The target is holo-[acyl-carrier-protein] synthase from an unclassified member of the Enterobacteriaceae.

Target sequence: MKIIGIGIDIVEIKRIKKIFYKFKNRFAHKILSINEWNYYIKNNNKHNIYYLAKRFAIKESAVKALHTGFTNGIFFNQFELYSNKNGKPKLKFFNQALNIVNKMQYKNIHISLSDEKKYVCAIVIIEG

Starting nanobody, numbered sequentially: EVQLQASGGGLVQAGGSLRLSCAASGRTDSIKLMAWFRQAPGKEREFVTAITWIGGVTSYTDSVKGRFTISRDNAKNTVYLEMNSLKPEDTAVYYCATATHASVYLGGPGGGRLYWGQGTQVTVSS

Predicted structure:
């Protein structure tokens, strides 16, 4: 399998806190997919910042691996982080992000995240 | 310009262990990620594992999860691959690779690239 792209992102928790403090649910609504938003609203938990930081970091990593950035009609809410039936984290794509990904005819996408007190690190690897 | 040297391959019986090393030299201050790939006879090179230089985030292909562990020593510009519970299907030439940009794209122009080391042979006998 050939590598098509790799994206890496590191997000400081403090920066997400500042953005969330200022914009609250407007920030969340912009970065979350419909399913992620529904979960976020339904589960008013103390870890909202980590939930948002992880999704921000993995979606930034995704657009870096796609070599698109959030340009030409590609937005954060077109990506969704979910767990499959084995609990493995996966990415789902919608709208323009889905169109770009389908054109690549990729065979595998590997994703990984870790979080620490201060930051979240994410990686996305696209194989063709 | 980054140069990579992989070592530690060899012959081992199924169920055994090996430790691979990959040392980077040259312009190492921009390393963002180190990775291992492998190529079995008659197959294309495939992703095995990667680790981010900052944050230490690891990713593994499914067939090696729980058996292989990647780690890094930033001071020595080196990554290690601990391979346990080896199987005959792990037989391959193992290559290390590095990225010096947070965005690598090989599907067309304009992206960062991977830098590759020479391979080291791992052979797992039944």

Every structure and binding effect described here is a computer prediction rather than a measurement.

With the starting nanobody as the template, what does Ala102Trp+Val104Gln in CDR3 do? Predicted affinity falls sharply. In the template, Ala102 and Val104 form backbone hydrogen bonds with target Ile8 and Ile6, respectively, and rest against those residues. The variant has no reliable pose. A bulky ring or a polar amide may fit poorly along this hydrophobic target strand.

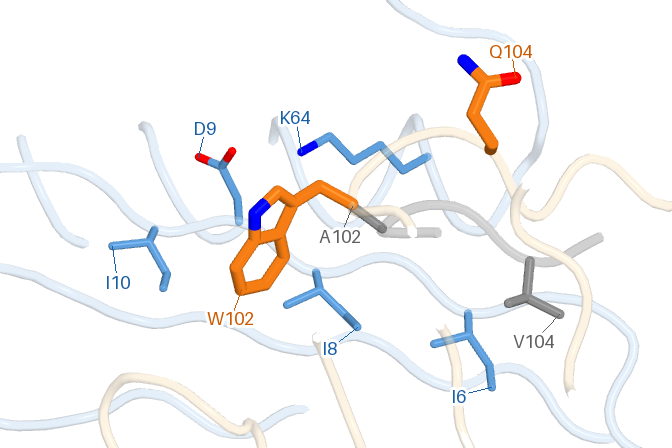
Ala102Trp+Val104Gln near target Ile6, Ile8 and Lys64, with old side chains gray, new ones orange and target residues blue. The close-ups each come from a single predicted structure, whose polar contacts are dashed; the discussion ignores those that don't recur across predictions.

How does Gly55Ile+Gly111Ala compare with the template? It is predicted to be neutral, so the template stays. In CDR2, Gly55 only grazes the target, whereas Ile55 lies against target Ile10, Glu116, Tyr119 and Cys121. In CDR3, Ala111 makes fuller contact with target His67. There is apparently room for both side chains, but the added contact brings no net benefit.

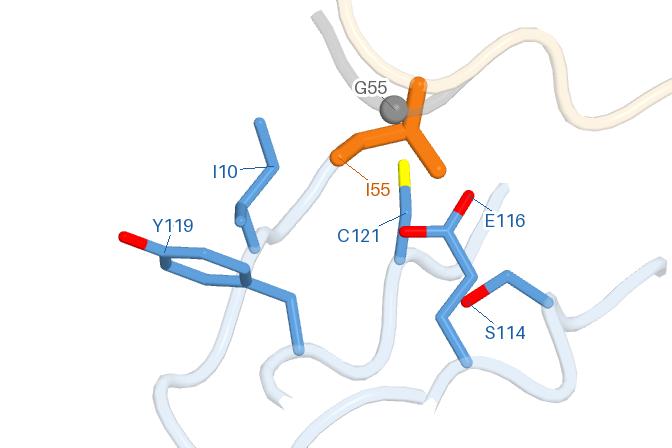
Gly55Ile with target Ile10, Glu116, Tyr119 and Cys121.

What follows from Leu106Ala+Leu114Phe, both in CDR3? Computed binding goes down steeply. Leu106 covers target Ile3 and pairs its backbone with target Ile4, while Leu114 touches target Ile6. The variant cannot be placed with confidence. Alanine may remove useful hydrophobic surface, or phenylalanine may crowd the loop; the pair does not distinguish these possibilities.

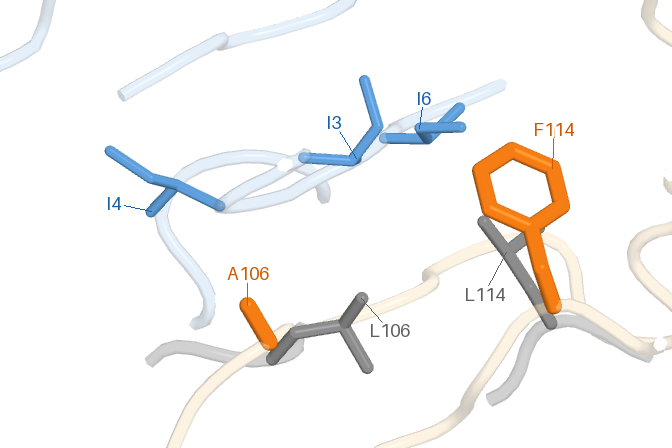
Leu106Ala+Leu114Phe with target Ile3, Ile4 and Ile6.

How does the chemically conservative CDR3 pair Ala102Val+Tyr105Phe fare? The variant is inferior by the score. Ala102 sits against target Ile8, and Tyr105 against target Ile4 and His67. No dependable pose shows what replaces these contacts. Valine branches next to the backbone and could disturb the strand pairing, although the loss of the tyrosine hydroxyl cannot be excluded as a cause.

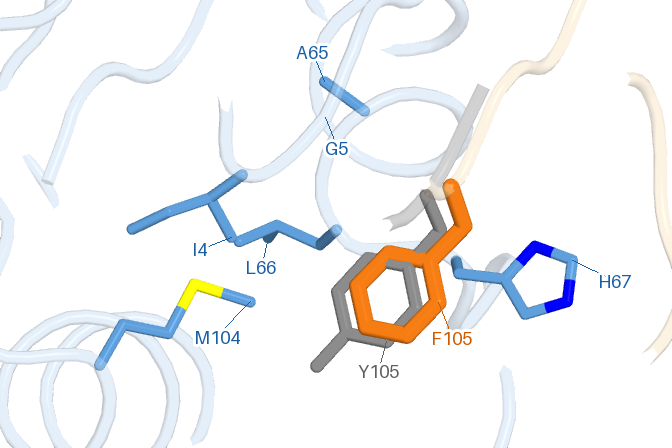
Tyr105Phe with target Ile4, Gly5 and His67.

What happens when CDR3 receives Val104Trp+Leu114Trp? Predicted affinity is much lower. Both original side chains lean on target Ile6, and the variant's position on the target is uncertain. Tryptophan is hydrophobic too, but two large rings probably cannot share the space that suits two smaller aliphatic groups.

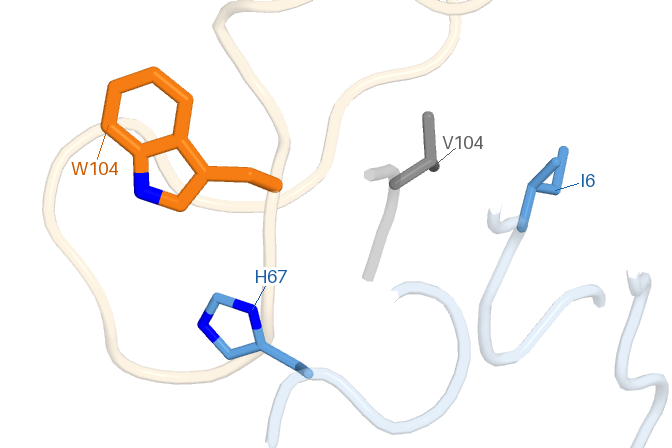
Val104Trp, overlaid on the template's pose, with target Ile6 and His67.

What is the effect of Ser59Gln+Tyr105Val, in CDR2 and CDR3? It is predicted to be deleterious. Ser59 makes only glancing contact with target His110, Ser112, Ile123 and Ile125, and the variant lacks a trustworthy pose. Glutamine may be a poor partner for the isoleucines, or valine may be too short to replace Tyr105 against target His67.

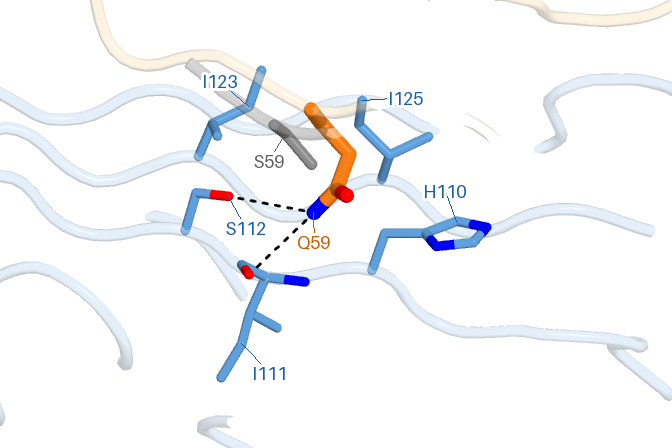
Ser59Gln with target His110, Ser112, Ile123 and Ile125.

And if the same valine appears in Ser103Ala+Tyr105Val? Predicted affinity drops a long way, and no convincing pose emerges. In the template, Ser103 of CDR3 touches target Lys64 and hydrogen-bonds to its backbone. Alanine has no hydroxyl to make that bond. The loss is larger than in the previous variant, which hints that the serine matters, though Tyr105Val may contribute to both results.

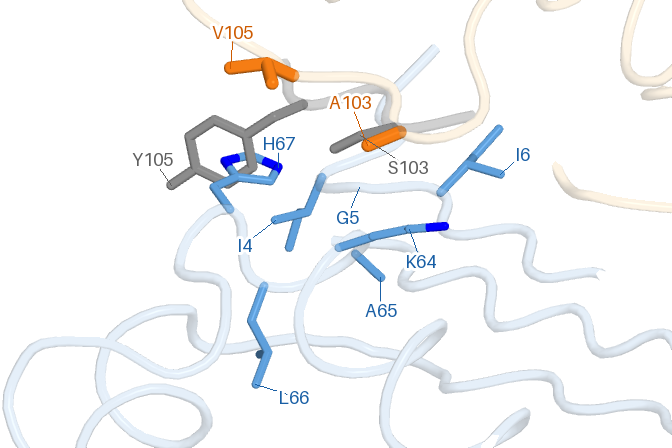
Ser103Ala+Tyr105Val with target Ile4, Lys64 and His67.

Where does Ala102Ser+Gly112Arg, within CDR3, stand against the template? Computed binding goes up greatly, and this variant becomes the template. Ser102 keeps the backbone pairing and packing with target Ile8 and adds a hydrogen bond to target Lys64. Position 112 has no lasting target contact as glycine or arginine. Elsewhere, framework Glu44 reaches target Met1, and Leu106 loses contact with target Ile3. A small hydroxyl beside the lysine is a plausible source of the gain, but an indirect effect of Arg112 remains possible.

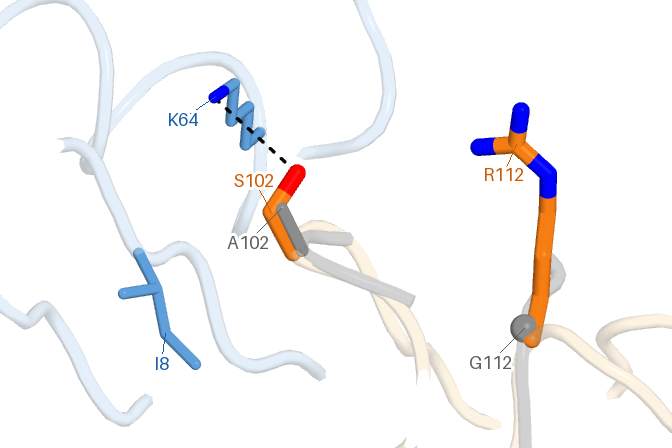
Ala102Ser+Gly112Arg, with target Ile8 and Lys64.

What does the new template make of Leu33Pro+Thr52Ile? The variant is far inferior by the score, with no credible pose. Leu33 in CDR1 contacts target Ile8 and Ile123, and Thr52 in CDR2 contacts target Cys121 and Ile123. Proline shortens the hydrophobic reach and constrains the backbone, while isoleucine adds bulk and removes a hydroxyl. Either could upset the fit against the target's strands.

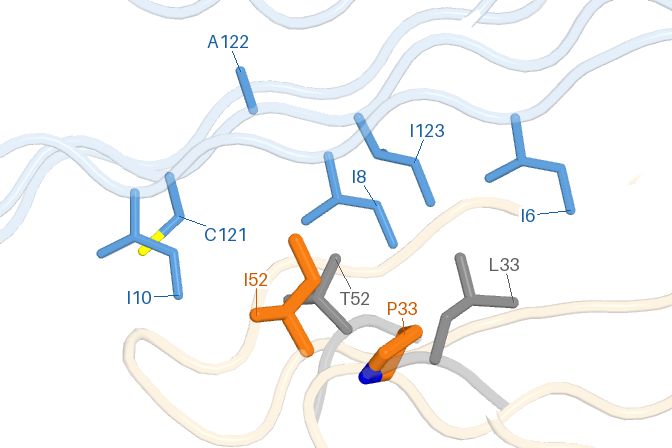
Leu33Pro+Thr52Ile with target Ile8, Cys121 and Ile123.

How does Ser59Phe+Tyr105Lys, in CDR2 and CDR3, turn out? Predicted affinity rises, and both substitutions enter the template. Where Ser59 only brushed the surface, Phe59 lies against target Met1, His110 and Ile125. Lys105 retains the tyrosine's contact with target His67. Framework Phe47 takes over from Glu44 at target Met1, with packing and a backbone hydrogen bond, and Leu33 shifts from target Ile123 to Ile6. The ring at 59 probably fills an underused, largely hydrophobic patch, although its contribution is not isolated.

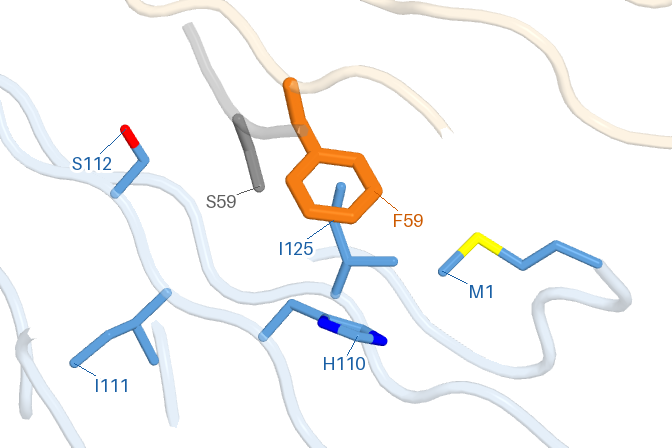
Ser59Phe with target Met1, His110 and Ile125.

What comes of Leu106Val+Gly108Asp in CDR3? Predicted affinity is higher, so the template now carries this pair as well. Leu106 in the previous template contacts target Ile3 and Ile6; Val106 contacts target Ile3 and Ile4 and preserves the backbone pairing with Ile4. Position 108 makes no persistent target contact before or after, and Ser103 loses a hydrogen bond to target His67. Valine's preference for strands may help, but the contacts do not clearly explain the gain.

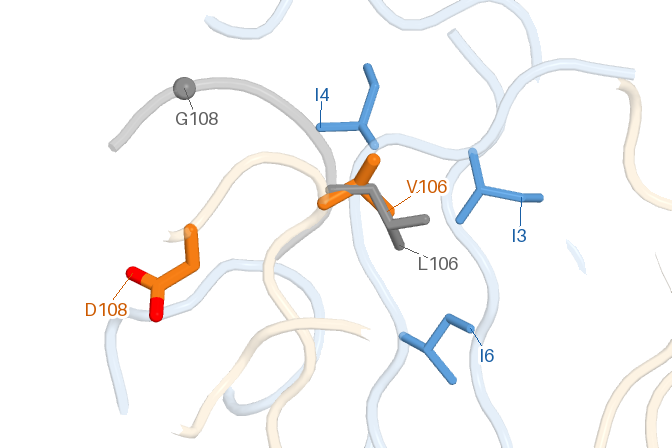
Leu106Val+Gly108Asp, with target Ile3, Ile4 and Ile6.

What if the neighboring CDR3 serines change through Ser102Ala+Ser103Val? Computed binding goes down heavily, and the pose becomes unreliable. Both serines hydrogen-bond to target Lys64 in the template, Ser103 through the lysine's backbone. Neither replacement has a hydroxyl, so the variant probably gives up this polar anchor.

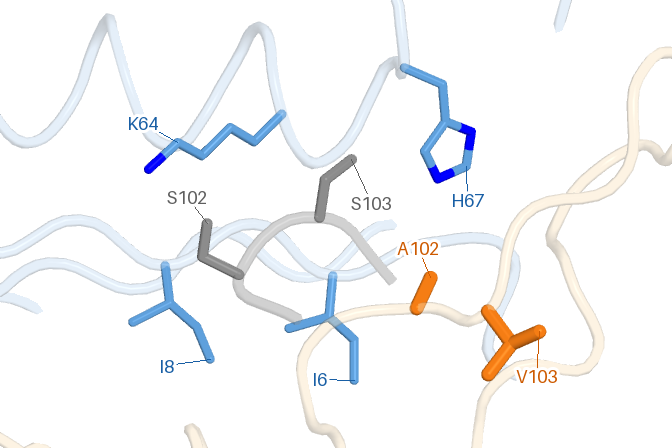
Ser102Ala+Ser103Val, overlaid on the template's pose, with target Ile8, Lys64 and His67.

What is predicted for Thr52Ile+Ser103Thr? The pair is predicted to be strongly deleterious. Ile52 keeps contact with target Ile8 and Ile123 but loses target Cys121, and Leu33 loses target Ile6. Thr103 still touches target Lys64, yet no longer hydrogen-bonds to its backbone. A hydroxyl alone thus seems insufficient at 103, perhaps because the extra methyl alters its orientation. Ile52 may share responsibility, since both variants containing it fare badly.

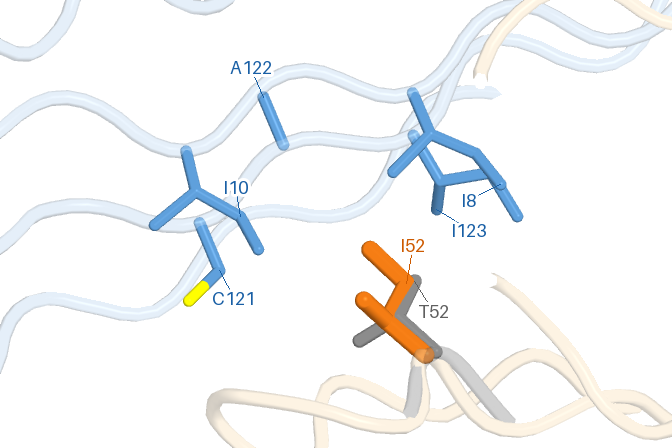
Thr52Ile with target Ile8, Cys121 and Ile123.

How does the template respond to Lys32Val+Val57Ser, in CDR1 and CDR2? Predicted affinity falls markedly, leaving no well-defined pose. Lys32 scarcely reaches target Ile8, whereas Val57 nestles against target Ser112, Leu113, Ser114 and Cys121. Replacing that valine with a smaller, polar residue is the likelier cause, although Lys32 could matter to the shape of its loop.

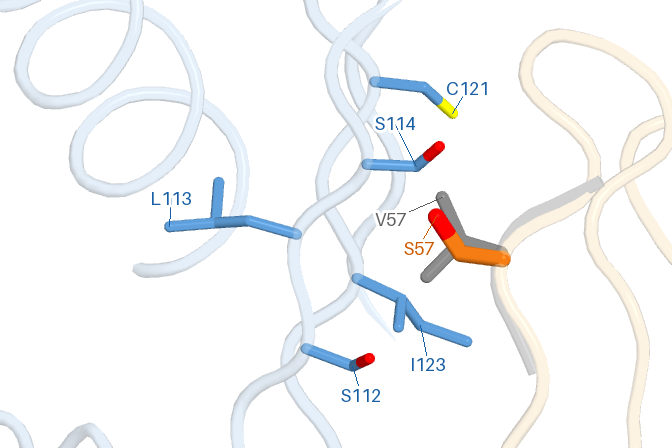
Val57Ser, overlaid on the template's pose, with target Ser112, Leu113, Ser114 and Cys121.

What does Ser103Gly+Arg112Phe do in CDR3? The variant is greatly inferior by the score and cannot be positioned reliably. Glycine removes the side chain that bonds to the backbone of target Lys64 and may also loosen the loop. Arg112 only skims target His67 in the template, so direct contacts say little about the phenylalanine's role.

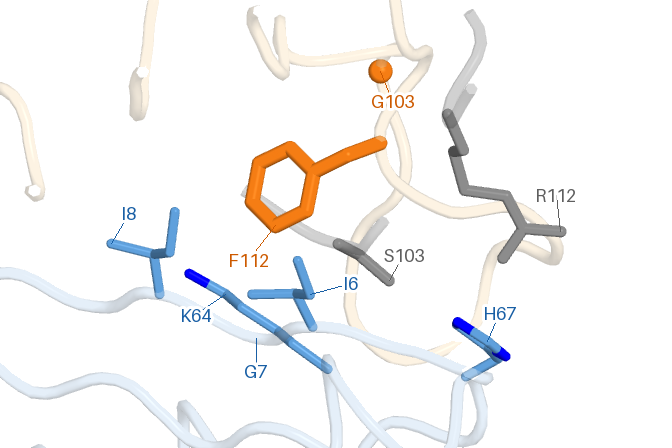
Ser103Gly+Arg112Phe, overlaid on the template's pose, with target Ile8, Lys64 and His67.

What about Lys105Leu+Val106Ile in the same loop? Computed binding is essentially unchanged, and the template is kept. Leu105 rests on target His67 as the lysine does, adding a hydrogen bond from its own backbone. Ile106 reproduces the valine's contacts with target Ile3 and Ile4. A positive charge therefore seems unnecessary at 105, and 106 appears to accept either branched side chain.

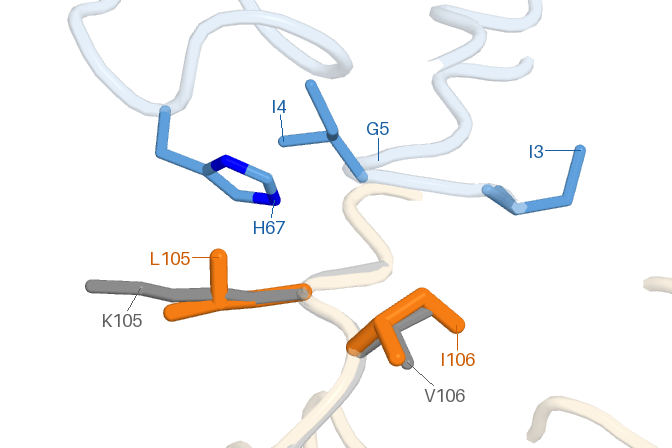
Lys105Leu+Val106Ile with target Ile3, Ile4 and His67.

How does Leu33Asp+Ser103Met, in CDR1 and CDR3, compare? Predicted affinity is far lower, and the binding pose is unresolved. Aspartate would put a charge where Leu33 meets target Ile6 and Ile8. Methionine is longer than Ser103 and cannot donate its hydrogen bond to the backbone of target Lys64. Either change could account for the loss.

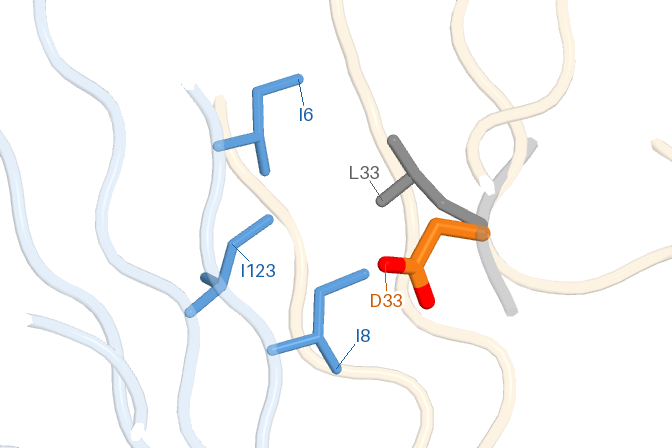
Leu33Asp, overlaid on the template's pose, with target Ile6, Ile8 and Ile123.

The best design overall carries Ser59Phe+Ala102Ser+Tyr105Lys+Leu106Val+Gly108Asp+Gly112Arg. Its predicted affinity is much higher than that of the starting nanobody, and its interface is modelled with confidence.

Final sequence: EVQLQASGGGLVQAGGSLRLSCAASGRTDSIKLMAWFRQAPGKEREFVTAITWIGGVTFYTDSVKGRFTISRDNAKNTVYLEMNSLKPEDTAVYYCATATHSSVKVGDPGGRRLYWGQGTQVTVSS

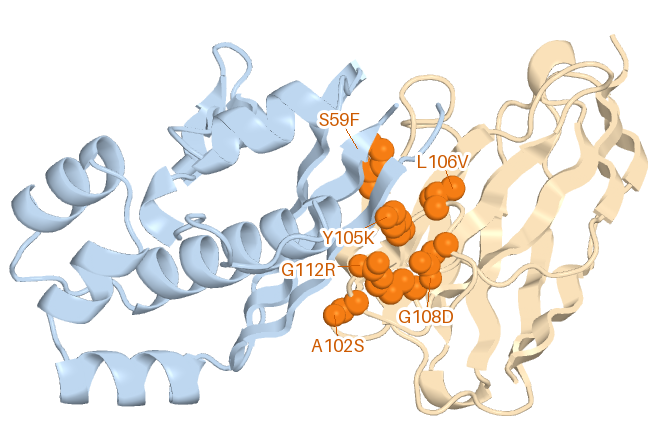
The final complex, with the target pale blue, the nanobody pale orange and side chains that differ from the start as orange spheres.

For this target, the predictions favor a CDR3 that runs alongside an isoleucine-rich strand, pairing the backbone of binder positions 102, 104 and 106 with target Ile8, Ile6 and Ile4. Compact side chains suit this stretch: serine at 102, valine at 104, and valine or isoleucine at 106. Ser102 and Ser103 supply hydrogen bonds to target Lys64, and every variant replacing Ser103 has much lower predicted affinity. Binder position 105 accepts lysine or leucine against target His67.

Beyond CDR3, the predictions favor Leu33 against target Ile6 and Ile8, Thr52 against target Ile8, Cys121 and Ile123, and Val57 against target Ser112 to Ser114. Phe59 provides an aromatic surface for target Met1, His110 and Ile125, with framework Phe47 covering target Met1 and Ile3.

The predictions disfavor bulk at binder positions 102, 104 and 114, any tested replacement at 103, valine at 105, alanine at 106, proline or aspartate at 33, isoleucine at 52 and serine at 57. Because all substitutions come in pairs, these single-position preferences remain inferences.